# Reading a nanobody interface on a DUF2914 protein

An arginine sits on a strand of the target, close to the CDR3 loop of a designed nanobody. The target is a DUF2914 domain-containing protein from unclassified Elusimicrobiota, and the sequence shown may be just one domain of it. Nothing here is measured in a laboratory: structures and binding effects alike are computed.

Target: MKMIAMLIGLSLGVAAWAQAPADPMKTGSAVTTVKVERMVAATGVKDREPVGEAATFDAGLFRVYCWSLVRAESVPAAIKHAWHLDGKKVSEIPLAINYARTRTWSSKAVRAGNWKVSAVTEAGEVLSSVSFTVTAAPAQ

Starting nanobody: QVQLVESGGGLVQAEGSLRLSCLVSGDTSFNYSIGWYRQAPGKQREFVARIFEDGGTYYADSVRGRFTISKDNSKKTLYLQMGSLQPEDTAVYYCRLDTTNGYWGQGTQVTVSS

Folding the sequences together gives this model.
């Protein structure tokens, strides 16, 4: 089902592509087994899908969700959502990845400022990020 | 699981002061903000104050300048110092840990007499 030859017209050179991986594999290192297919900030999650996706949230909004679709080569795996406000990390939320294609999310109470949420591996590698702004709440 | 237990409520005269406490126990990650809400008889529960993970605070307009929220992470305790209390501050006060689904305490009664 997965055919690497897809990107290149399959005329006959399958053997040549099989030999490219004969390049001596980097010894001992596994490549990243977790990737983020999609990551959004939203006002909520319904039926495991994001609702109210936006990059700016209105004053008075109490809570913002960060939703991500994560692909893993093997499970179980884990990531974190690292939440930053104005460039400073405020928390990390661990998320379990139990399926090869997992919808998962975190949410936090927010305040005015420039927010960024990064999906990171347990080793600290940044897989993806989403940024959003929260406007100040009205004075009343 | 997480449990929140409020204490420190009672009867106080107008212009008085009172300090509420909320003890957080169980799985106690402070990766979330925590706050106070209140509910007067016949009214909807309303927000009072919140303290964020980094110590930032946010207050409802009706209490700003009179109430102070604080926390002591080593004691796993949230505080609300209430000053210049008025009869309209009479309510049951609840603490809430702001996880995605939320954890609530059972509340503590504050009654402000004229």
């Amino acid at each position: 089902m997965k055919m690497i030859a897809m990107l290149i017209g399959l005329s006959l050179g399958v053997a040549a592509w099989a030999q490219a991986p004969a390049d001596p594999m980097k010894t001992g290192s596994a490549v990243t087994t977790v990737k983020v297919e999609r990551m959004v900030a939203a006002t909520g999650v319904k039926d495991r899908e994001p609702v109210g996706e936006a990059a700016t949230f209105d004053a008075g909004l109490f809570r913002v969700y960060c939703w991500s679709l994560v692909r893993a080569e093997s499970v179980p795996a884990a990531i974190k959502h690292a939440w930053h406000l104005d460039g400073k990390k405020v928390s990390e939320i661990p998320l379990a990845i139990n399926y090869a294609r997992t919808r998962t999310w975190s949410s936090k109470a927010v305040r005015a400022g420039n927010w960024k949420v990064s999906a990171v591996t347990e080793a600290g590698e940044v897989l993806s990020s989403v940024s959003f702004t929260v406007t100040a709440a009205p004075a009343q | 699981q997480v449990q929140l237990v409020e204490s420190g409520g009672g009867l106080v005269q107008a212009e008085g002061s009172l300090r509420l406490s909320c003890l957080v126990s169980g799985d106690t990650s402070f990766n979330y903000s925590i706050g106070w809400y209140r509910q007067a008889p016949g009214k909807q529960r309303e927000f009072v104050a919140r303290i964020f993970e980094d110590g930032g605070t946010y207050y409802a307009d009706s209490v700003r300048g009179r109430f102070t929220i604080s926390k002591d992470n080593s004691k796993k305790t949230l505080y609300l110092q209430m000053g210049s209390l008025q009869p309209e501050d009479t309510a049951v006060y609840y603490c809430r840990l702001d996880t995605t689904n939320g954890y609530w305490g059972q509340g503590t009664q504050v009654t402000v007499s004229s």

Numbering runs sequentially along each chain, not by an antibody scheme. Every substitution is in the nanobody, and each step is compared with the parent, the best design up to that point.

## p.Tyr32Asn, p.Arg96Gln and p.Asp98Glu

Are these substitutions predicted to help or hurt the interaction? Hurt, badly. In the parent, Tyr32 of CDR1 rests on target Ile93. In CDR3, Arg96 lies near the like-charged target Arg63, to which the backbone of Asp98 hydrogen-bonds. The variant cannot be placed reliably on the target, and no single substitution can be blamed.

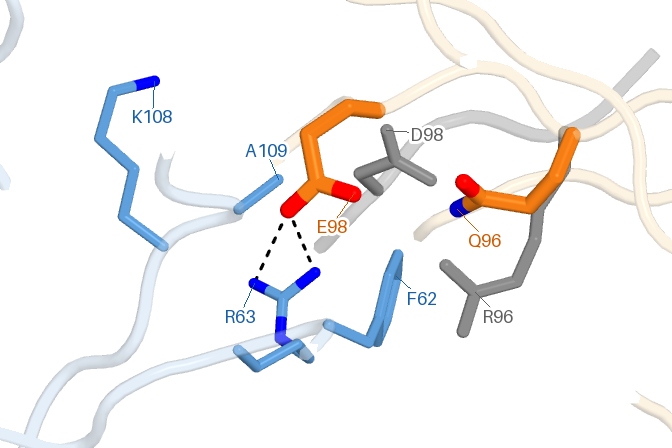
The p.Asp98Glu and p.Arg96Gln sites, with old side chains gray, new ones orange, and target Phe62, Arg63, Lys108 and Ala109 blue. These views use one predicted model apiece and draw its polar contacts as dashes; the text follows the consensus of the predictions, so the two can differ.

## p.Phe52Ser, p.Asp98Lys and p.Thr100Val

Is the predicted effect beneficial, detrimental or neutral? Strongly detrimental. Phe52 of CDR2 covers target Ala109, Val110 and Arg111, and Thr100 of CDR3 hydrogen-bonds to target Ser107. The variant gives up a ring and a hydroxyl and reverses a charge near target Arg63. Any of these could explain why no dependable complex emerges.

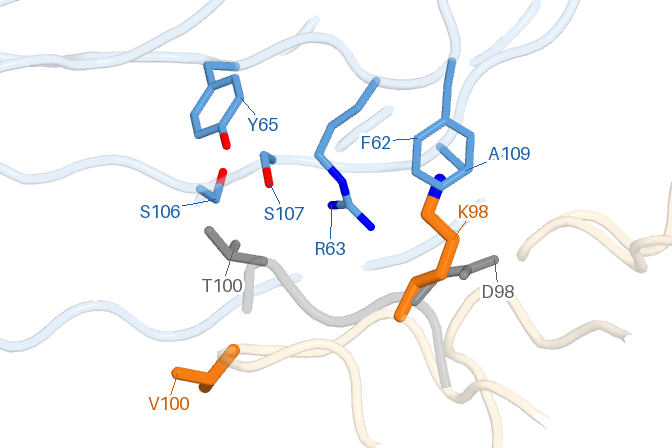
The p.Thr100Val and p.Asp98Lys sites with target Arg63, Ser107 and Ala109.

## p.Phe52Met, p.Asp54Ser and p.Asp98Ser

Does predicted binding go up, go down or stay flat? Far down. Asp54 of CDR2 forms a salt bridge with target Arg111, which serine cannot reproduce. A second acid goes at position 98, and a flexible chain replaces the Phe52 ring. The binding geometry becomes uncertain, with the causes entangled.

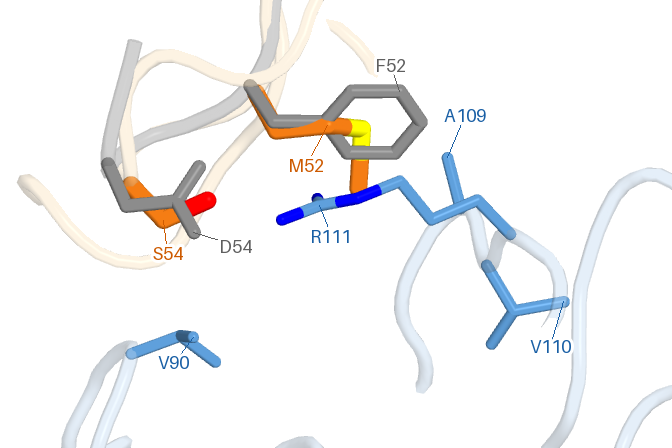
The p.Phe52Met and p.Asp54Ser sites with target Ala109, Val110 and Arg111.

## p.Arg50Val

Would this substitution help or hurt the modelled interaction? Help, and the variant becomes the parent. Arg50 of CDR2 lies against target Phe62 and Ala109, whereas valine only grazes Ala109, and the nanobody shifts. Its Tyr58 now meets target Phe62, its Ser33 hydrogen-bonds to target Lys108, and its Tyr32 bonds to the backbone of target Glu92.

Nanobody Asn31 loses its bonds to target Glu92 and Lys108, and Asp98 exchanges its backbone bond to target Arg63 for salt bridges with Arg63 and Lys108. Removing a long, positive side chain from this basic surface plausibly allows a better overall fit.

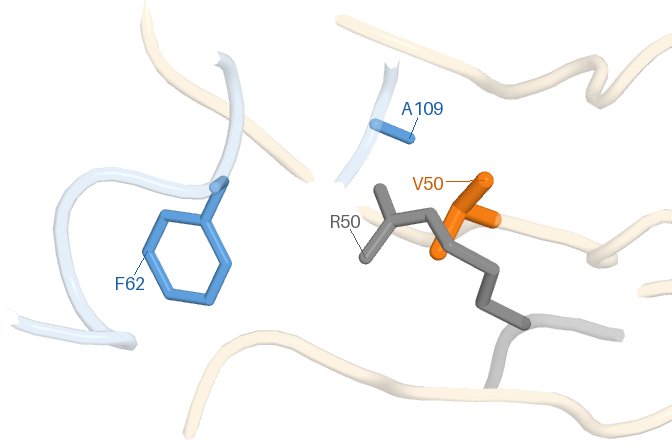
The p.Arg50Val site with target Phe62 and Ala109.

## p.Asp98Glu

Which word fits the prediction: beneficial, detrimental or neutral? Detrimental, by a wide margin. Besides its salt bridges, Asp98 leans on target Lys108 and hydrogen-bonds to the backbone of target Ala109. Glutamate keeps the charge and adds one methylene, yet the complex is no longer convincingly modelled. The site appears to be sensitive to the reach of the acid.

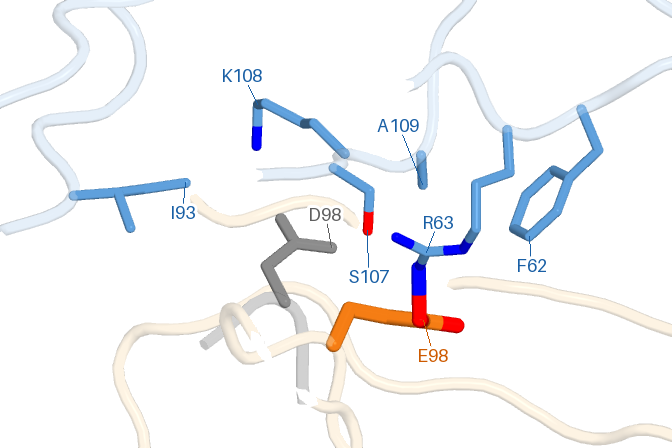
The p.Asp98Glu site with target Arg63, Lys108 and Ala109.

## p.Asn101Pro

Up, down or flat for predicted binding? Sharply down. Asn101 of CDR3 hydrogen-bonds to target Trp105, including its backbone. Proline has no polar side chain, lacks a backbone NH and restricts the shape of a loop. A distorted CDR3 may be why the variant finds no trustworthy placement.

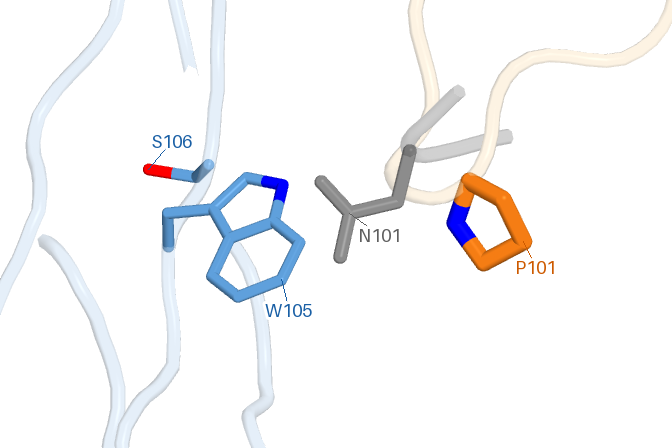
The p.Asn101Pro site with target Trp105 and Ser106.

## p.Phe52Tyr, p.Tyr58Asp and p.Asp98Val

Is this combination expected to help or hurt? Hurt, severely. It adds a hydroxyl to the ring over target Ala109 to Arg111, puts a charge where Tyr58 of CDR2 meets target Phe62, and removes the acid between target Arg63 and Lys108. The docking becomes unreliable, and their separate effects are unknown.

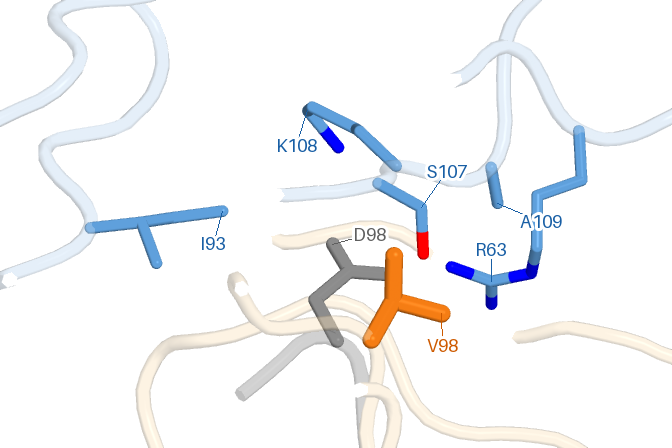
The p.Asp98Val site with target Arg63, Lys108 and Ala109.

## p.Tyr32Pro, p.Phe52Tyr and p.Asp98Ser

Is the computed effect beneficial, detrimental or neutral? Heavily detrimental. Tyr32 touches target Ile93 and bonds to the backbone of target Glu92, contacts that proline is poorly equipped to keep. Serine cannot supply the salt bridges of Asp98. With the Phe52 ring also altered, the unresolved complex has several possible causes.

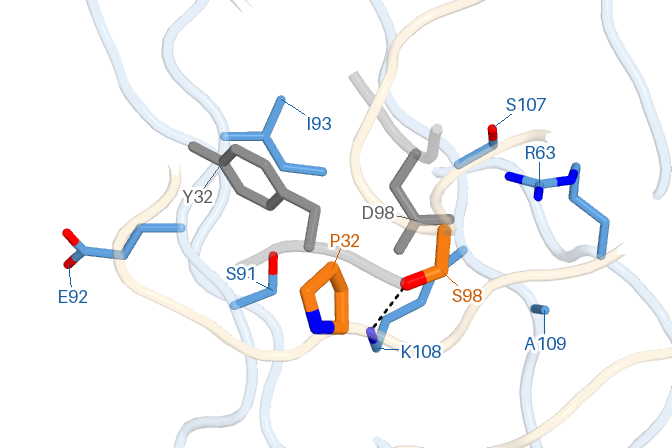
The p.Asp98Ser and p.Tyr32Pro sites with target Arg63, Glu92, Ile93 and Lys108.

## p.Glu53Val, p.Tyr58Met and p.Asp98Val

Does modelled binding rise, fall or hold? It falls steeply. Glu53 of CDR2 and Asp98 both pair with target Lys108, so the valines remove both of those partners, while methionine replaces the ring against target Phe62. No clear binding mode remains. Lost charge pairing is a likely contributor, though it is not isolated here.

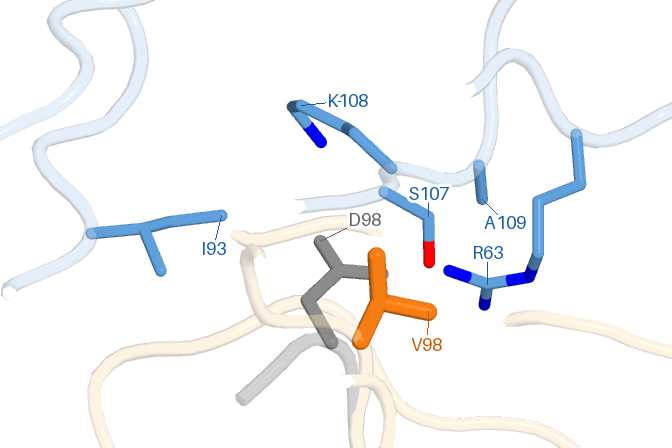
The p.Asp98Val site with target Arg63, Ser107, Lys108 and Ala109.

## p.Asp54Gln

Would this help or hurt the predicted interaction? Hurt, greatly. Asp54 pairs with Arg111 in a target loop. Glutamine can hydrogen-bond but is longer and uncharged, and this change alone leaves the nanobody's position in doubt. The salt bridge seems to be an important anchor.

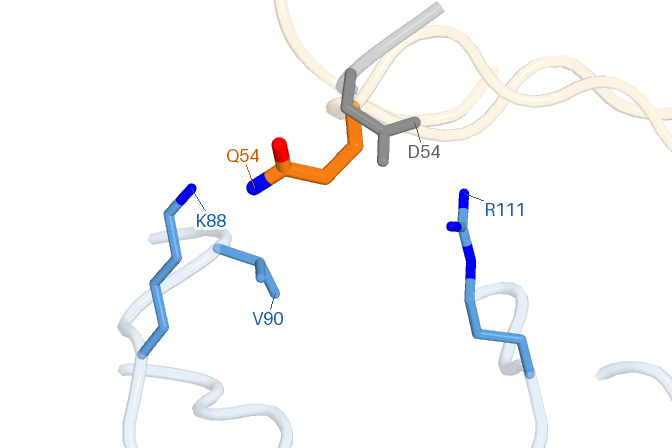
The p.Asp54Gln site with target Lys88, Val90 and Arg111.

## p.Gly56Asn, p.Tyr58Leu and p.Tyr59Gln

Are these predicted to be beneficial, detrimental or neutral? Beneficial, and all three pass into the new parent. Locally, little changes in CDR2: Asn56 brushes target Arg111 as glycine does, Leu58 takes over the contact with target Phe62, and position 59 has no consistent partner before or after.

Elsewhere, Val50 settles on target Ala109, Glu53 on target Val90, and Arg96 hydrogen-bonds to target Ser107. The Ser33 bond and Asp98 salt bridge to target Lys108 disappear, as does the Asn101 bond to the backbone of target Trp105. Better nonpolar packing may outweigh these losses, but the credit belongs to the group.

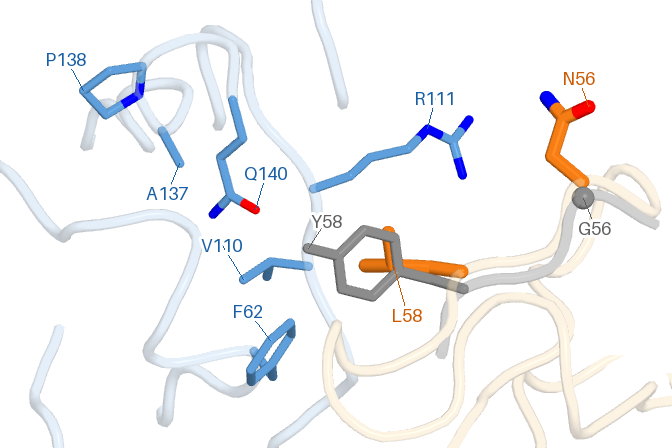
The p.Tyr58Leu and p.Gly56Asn sites with target Phe62, Val110 and Arg111.

## p.Asp54Pro

Up, down or flat for computed binding? A long way down. Proline removes the charge that pairs with target Arg111 and constrains CDR2, and no credible arrangement is found. Since glutamine also fares badly here, loss of the short acid is the simplest shared explanation.

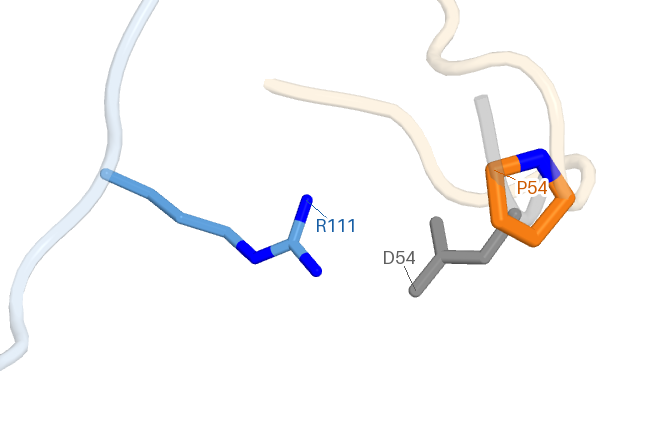
The p.Asp54Pro site with target Arg111.

## p.Ser33Gly, p.Leu58Met and p.Asn101Ser

Do these help or hurt in the prediction? Hurt, so the parent stays. Gly33 in CDR1 loses serine's faint contact with target Lys108 and Ala109. Met58 leaves target Phe62 and only skims Val110 and Arg111, while Ser101 lightly touches target Tyr65, Trp105 and Ser107.

Asp98 regains its salt bridge to target Lys108, but Arg96 loses its bond to target Ser107, and Thr100 its bond to the backbone of target Pro94. Uncovering Phe62 may be part of the cost, though that change is not tested alone.

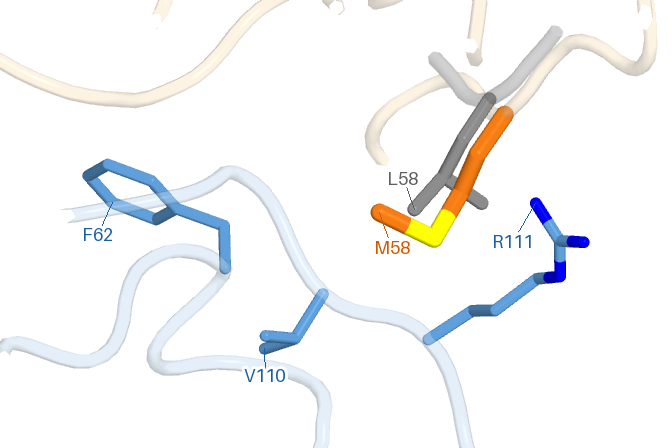
The p.Leu58Met site with target Phe62, Val110 and Arg111.

## p.Asp98Val

Is the modelled effect beneficial, detrimental or neutral? Deeply detrimental. In this parent, Asp98 pairs with target Arg63, presses on Lys108 and bonds to the Ala109 backbone. Valine is similar in size but has no charge or polar side-chain atoms, and the complex cannot be modelled with assurance. Together with the glutamate result, this suggests that both charge and length matter.

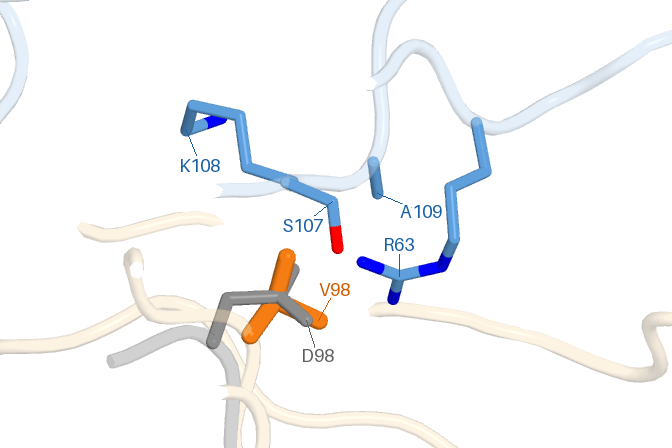
The p.Asp98Val site with target Arg63, Ser107, Lys108 and Ala109.

## p.Ser33Leu, p.Arg96His and p.Thr99Trp

Does expected binding go up, go down or stay level? Down, by a lot. Ser33 sits at the edge of target Lys108 and Ala109, and Thr99 of CDR3 just reaches target Ile93 and Pro94. Both become bulkier, while histidine shortens the side chain that bonds to target Ser107. Crowding or lost reach could explain the poorly defined complex.

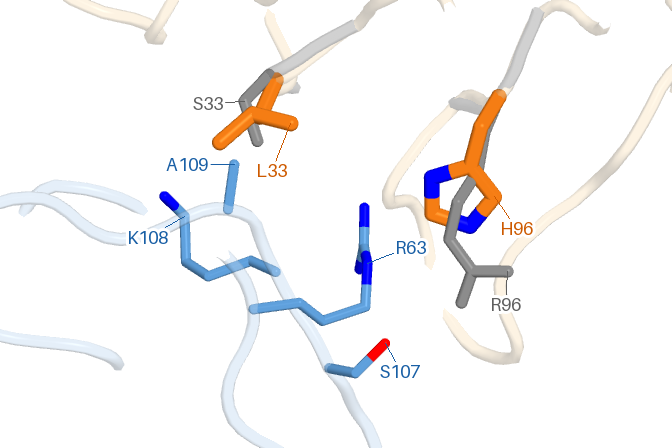
The p.Arg96His and p.Ser33Leu sites with target Arg63, Ser107, Lys108 and Ala109.

## p.Arg96Val

Would this substitution help or hurt predicted binding? Hurt, and it is not kept. Arg96 shares the charge of target Arg63, but it also stacks against that residue and bonds to target Ser107. Valine removes the like-charge pairing, makes only slight contact with Arg63 and cannot form the bond.

Ser33 and Asp98 recover their polar links to target Lys108, and Asn101 settles on target Trp105. However, Val50, Glu53 and Thr100 lose their contacts with target Ala109, Val90 and Pro94, respectively. The arginine's packing and hydrogen bond apparently repay any repulsion.

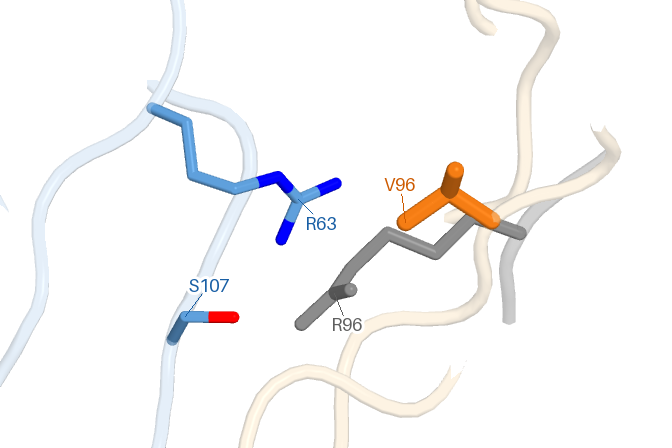
The p.Arg96Val site with target Arg63 and Ser107.

## p.Phe30Asp, p.Phe52Tyr and p.Glu53Val

Beneficial, detrimental or neutral, as predicted? Very detrimental. Phe30 of CDR1 has no regular target contact, so any effect there is probably indirect. Tyr52 adds a hydroxyl near target Ala109 to Arg111, and Val53 cannot keep glutamate's salt bridge to target Lys108. The nanobody has no well-supported position, and the responsibility cannot be divided.

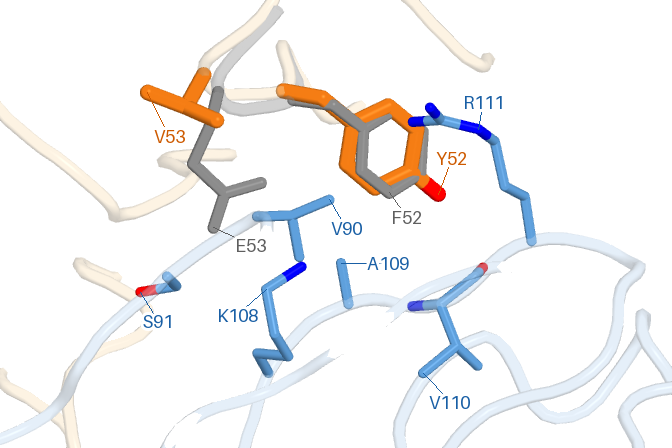
The p.Phe52Tyr and p.Glu53Val sites with target Val90, Lys108, Ala109, Val110 and Arg111.

## p.Asp54Gln

On the present parent, is predicted binding up, down or flat? Far down. Asp54 still pairs with target Arg111, and the neutral amide again yields no reliable complex. The substitutions at positions 56, 58 and 59 do not appear to relieve the dependence on this acid.

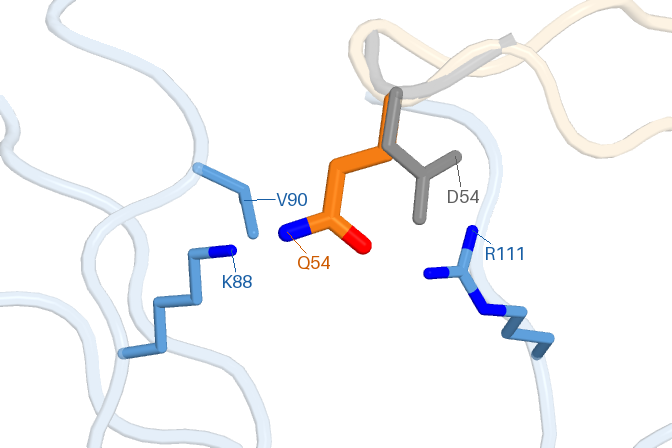
The p.Asp54Gln site with target Lys88, Val90 and Arg111.

## The resulting design and what the target favors

The best design carries p.Arg50Val, p.Gly56Asn, p.Tyr58Leu and p.Tyr59Gln. It is predicted to bind far better than the starting nanobody, and its interface is modelled with confidence.

Final nanobody: QVQLVESGGGLVQAEGSLRLSCLVSGDTSFNYSIGWYRQAPGKQREFVAVIFEDGNTLQADSVRGRFTISKDNSKKTLYLQMGSLQPEDTAVYYCRLDTTNGYWGQGTQVTVSS

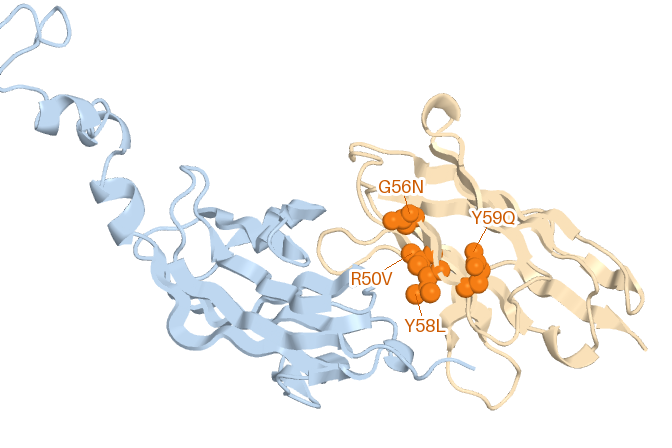
The whole final complex, with the target pale blue, the nanobody pale orange, and side chains that differ from the start as orange spheres.

The predictions favor acids placed precisely against the target's basic residues. The strongest evidence is for aspartate at nanobody position 98, facing target Arg63 and the Ala109 backbone, and at position 54, facing target Arg111. Glu53 pairs with target Lys108 and rests on Val90, though it is only ever replaced alongside other residues.

Around these charges, the models favor nonpolar packing. A small valine at position 50 suits target Ala109. Phe52 covers target Ala109 to Arg111, Leu58 and framework Phe47 meet target Phe62, and Tyr32 lies on target Ile93, although their individual contributions are not isolated. Arg96 is preferred to valine despite the neighboring like charge, probably because it reaches target Ser107 and lies along Arg63. Framework Tyr37 hydrogen-bonds to target Arg63, and Thr100 to the backbone of target Pro94.

The predictions argue against lengthening or neutralizing Asp98, giving up the acid at position 54, putting proline at position 101, restoring arginine at position 50, and trimming Arg96 merely because its charge looks unfavorable.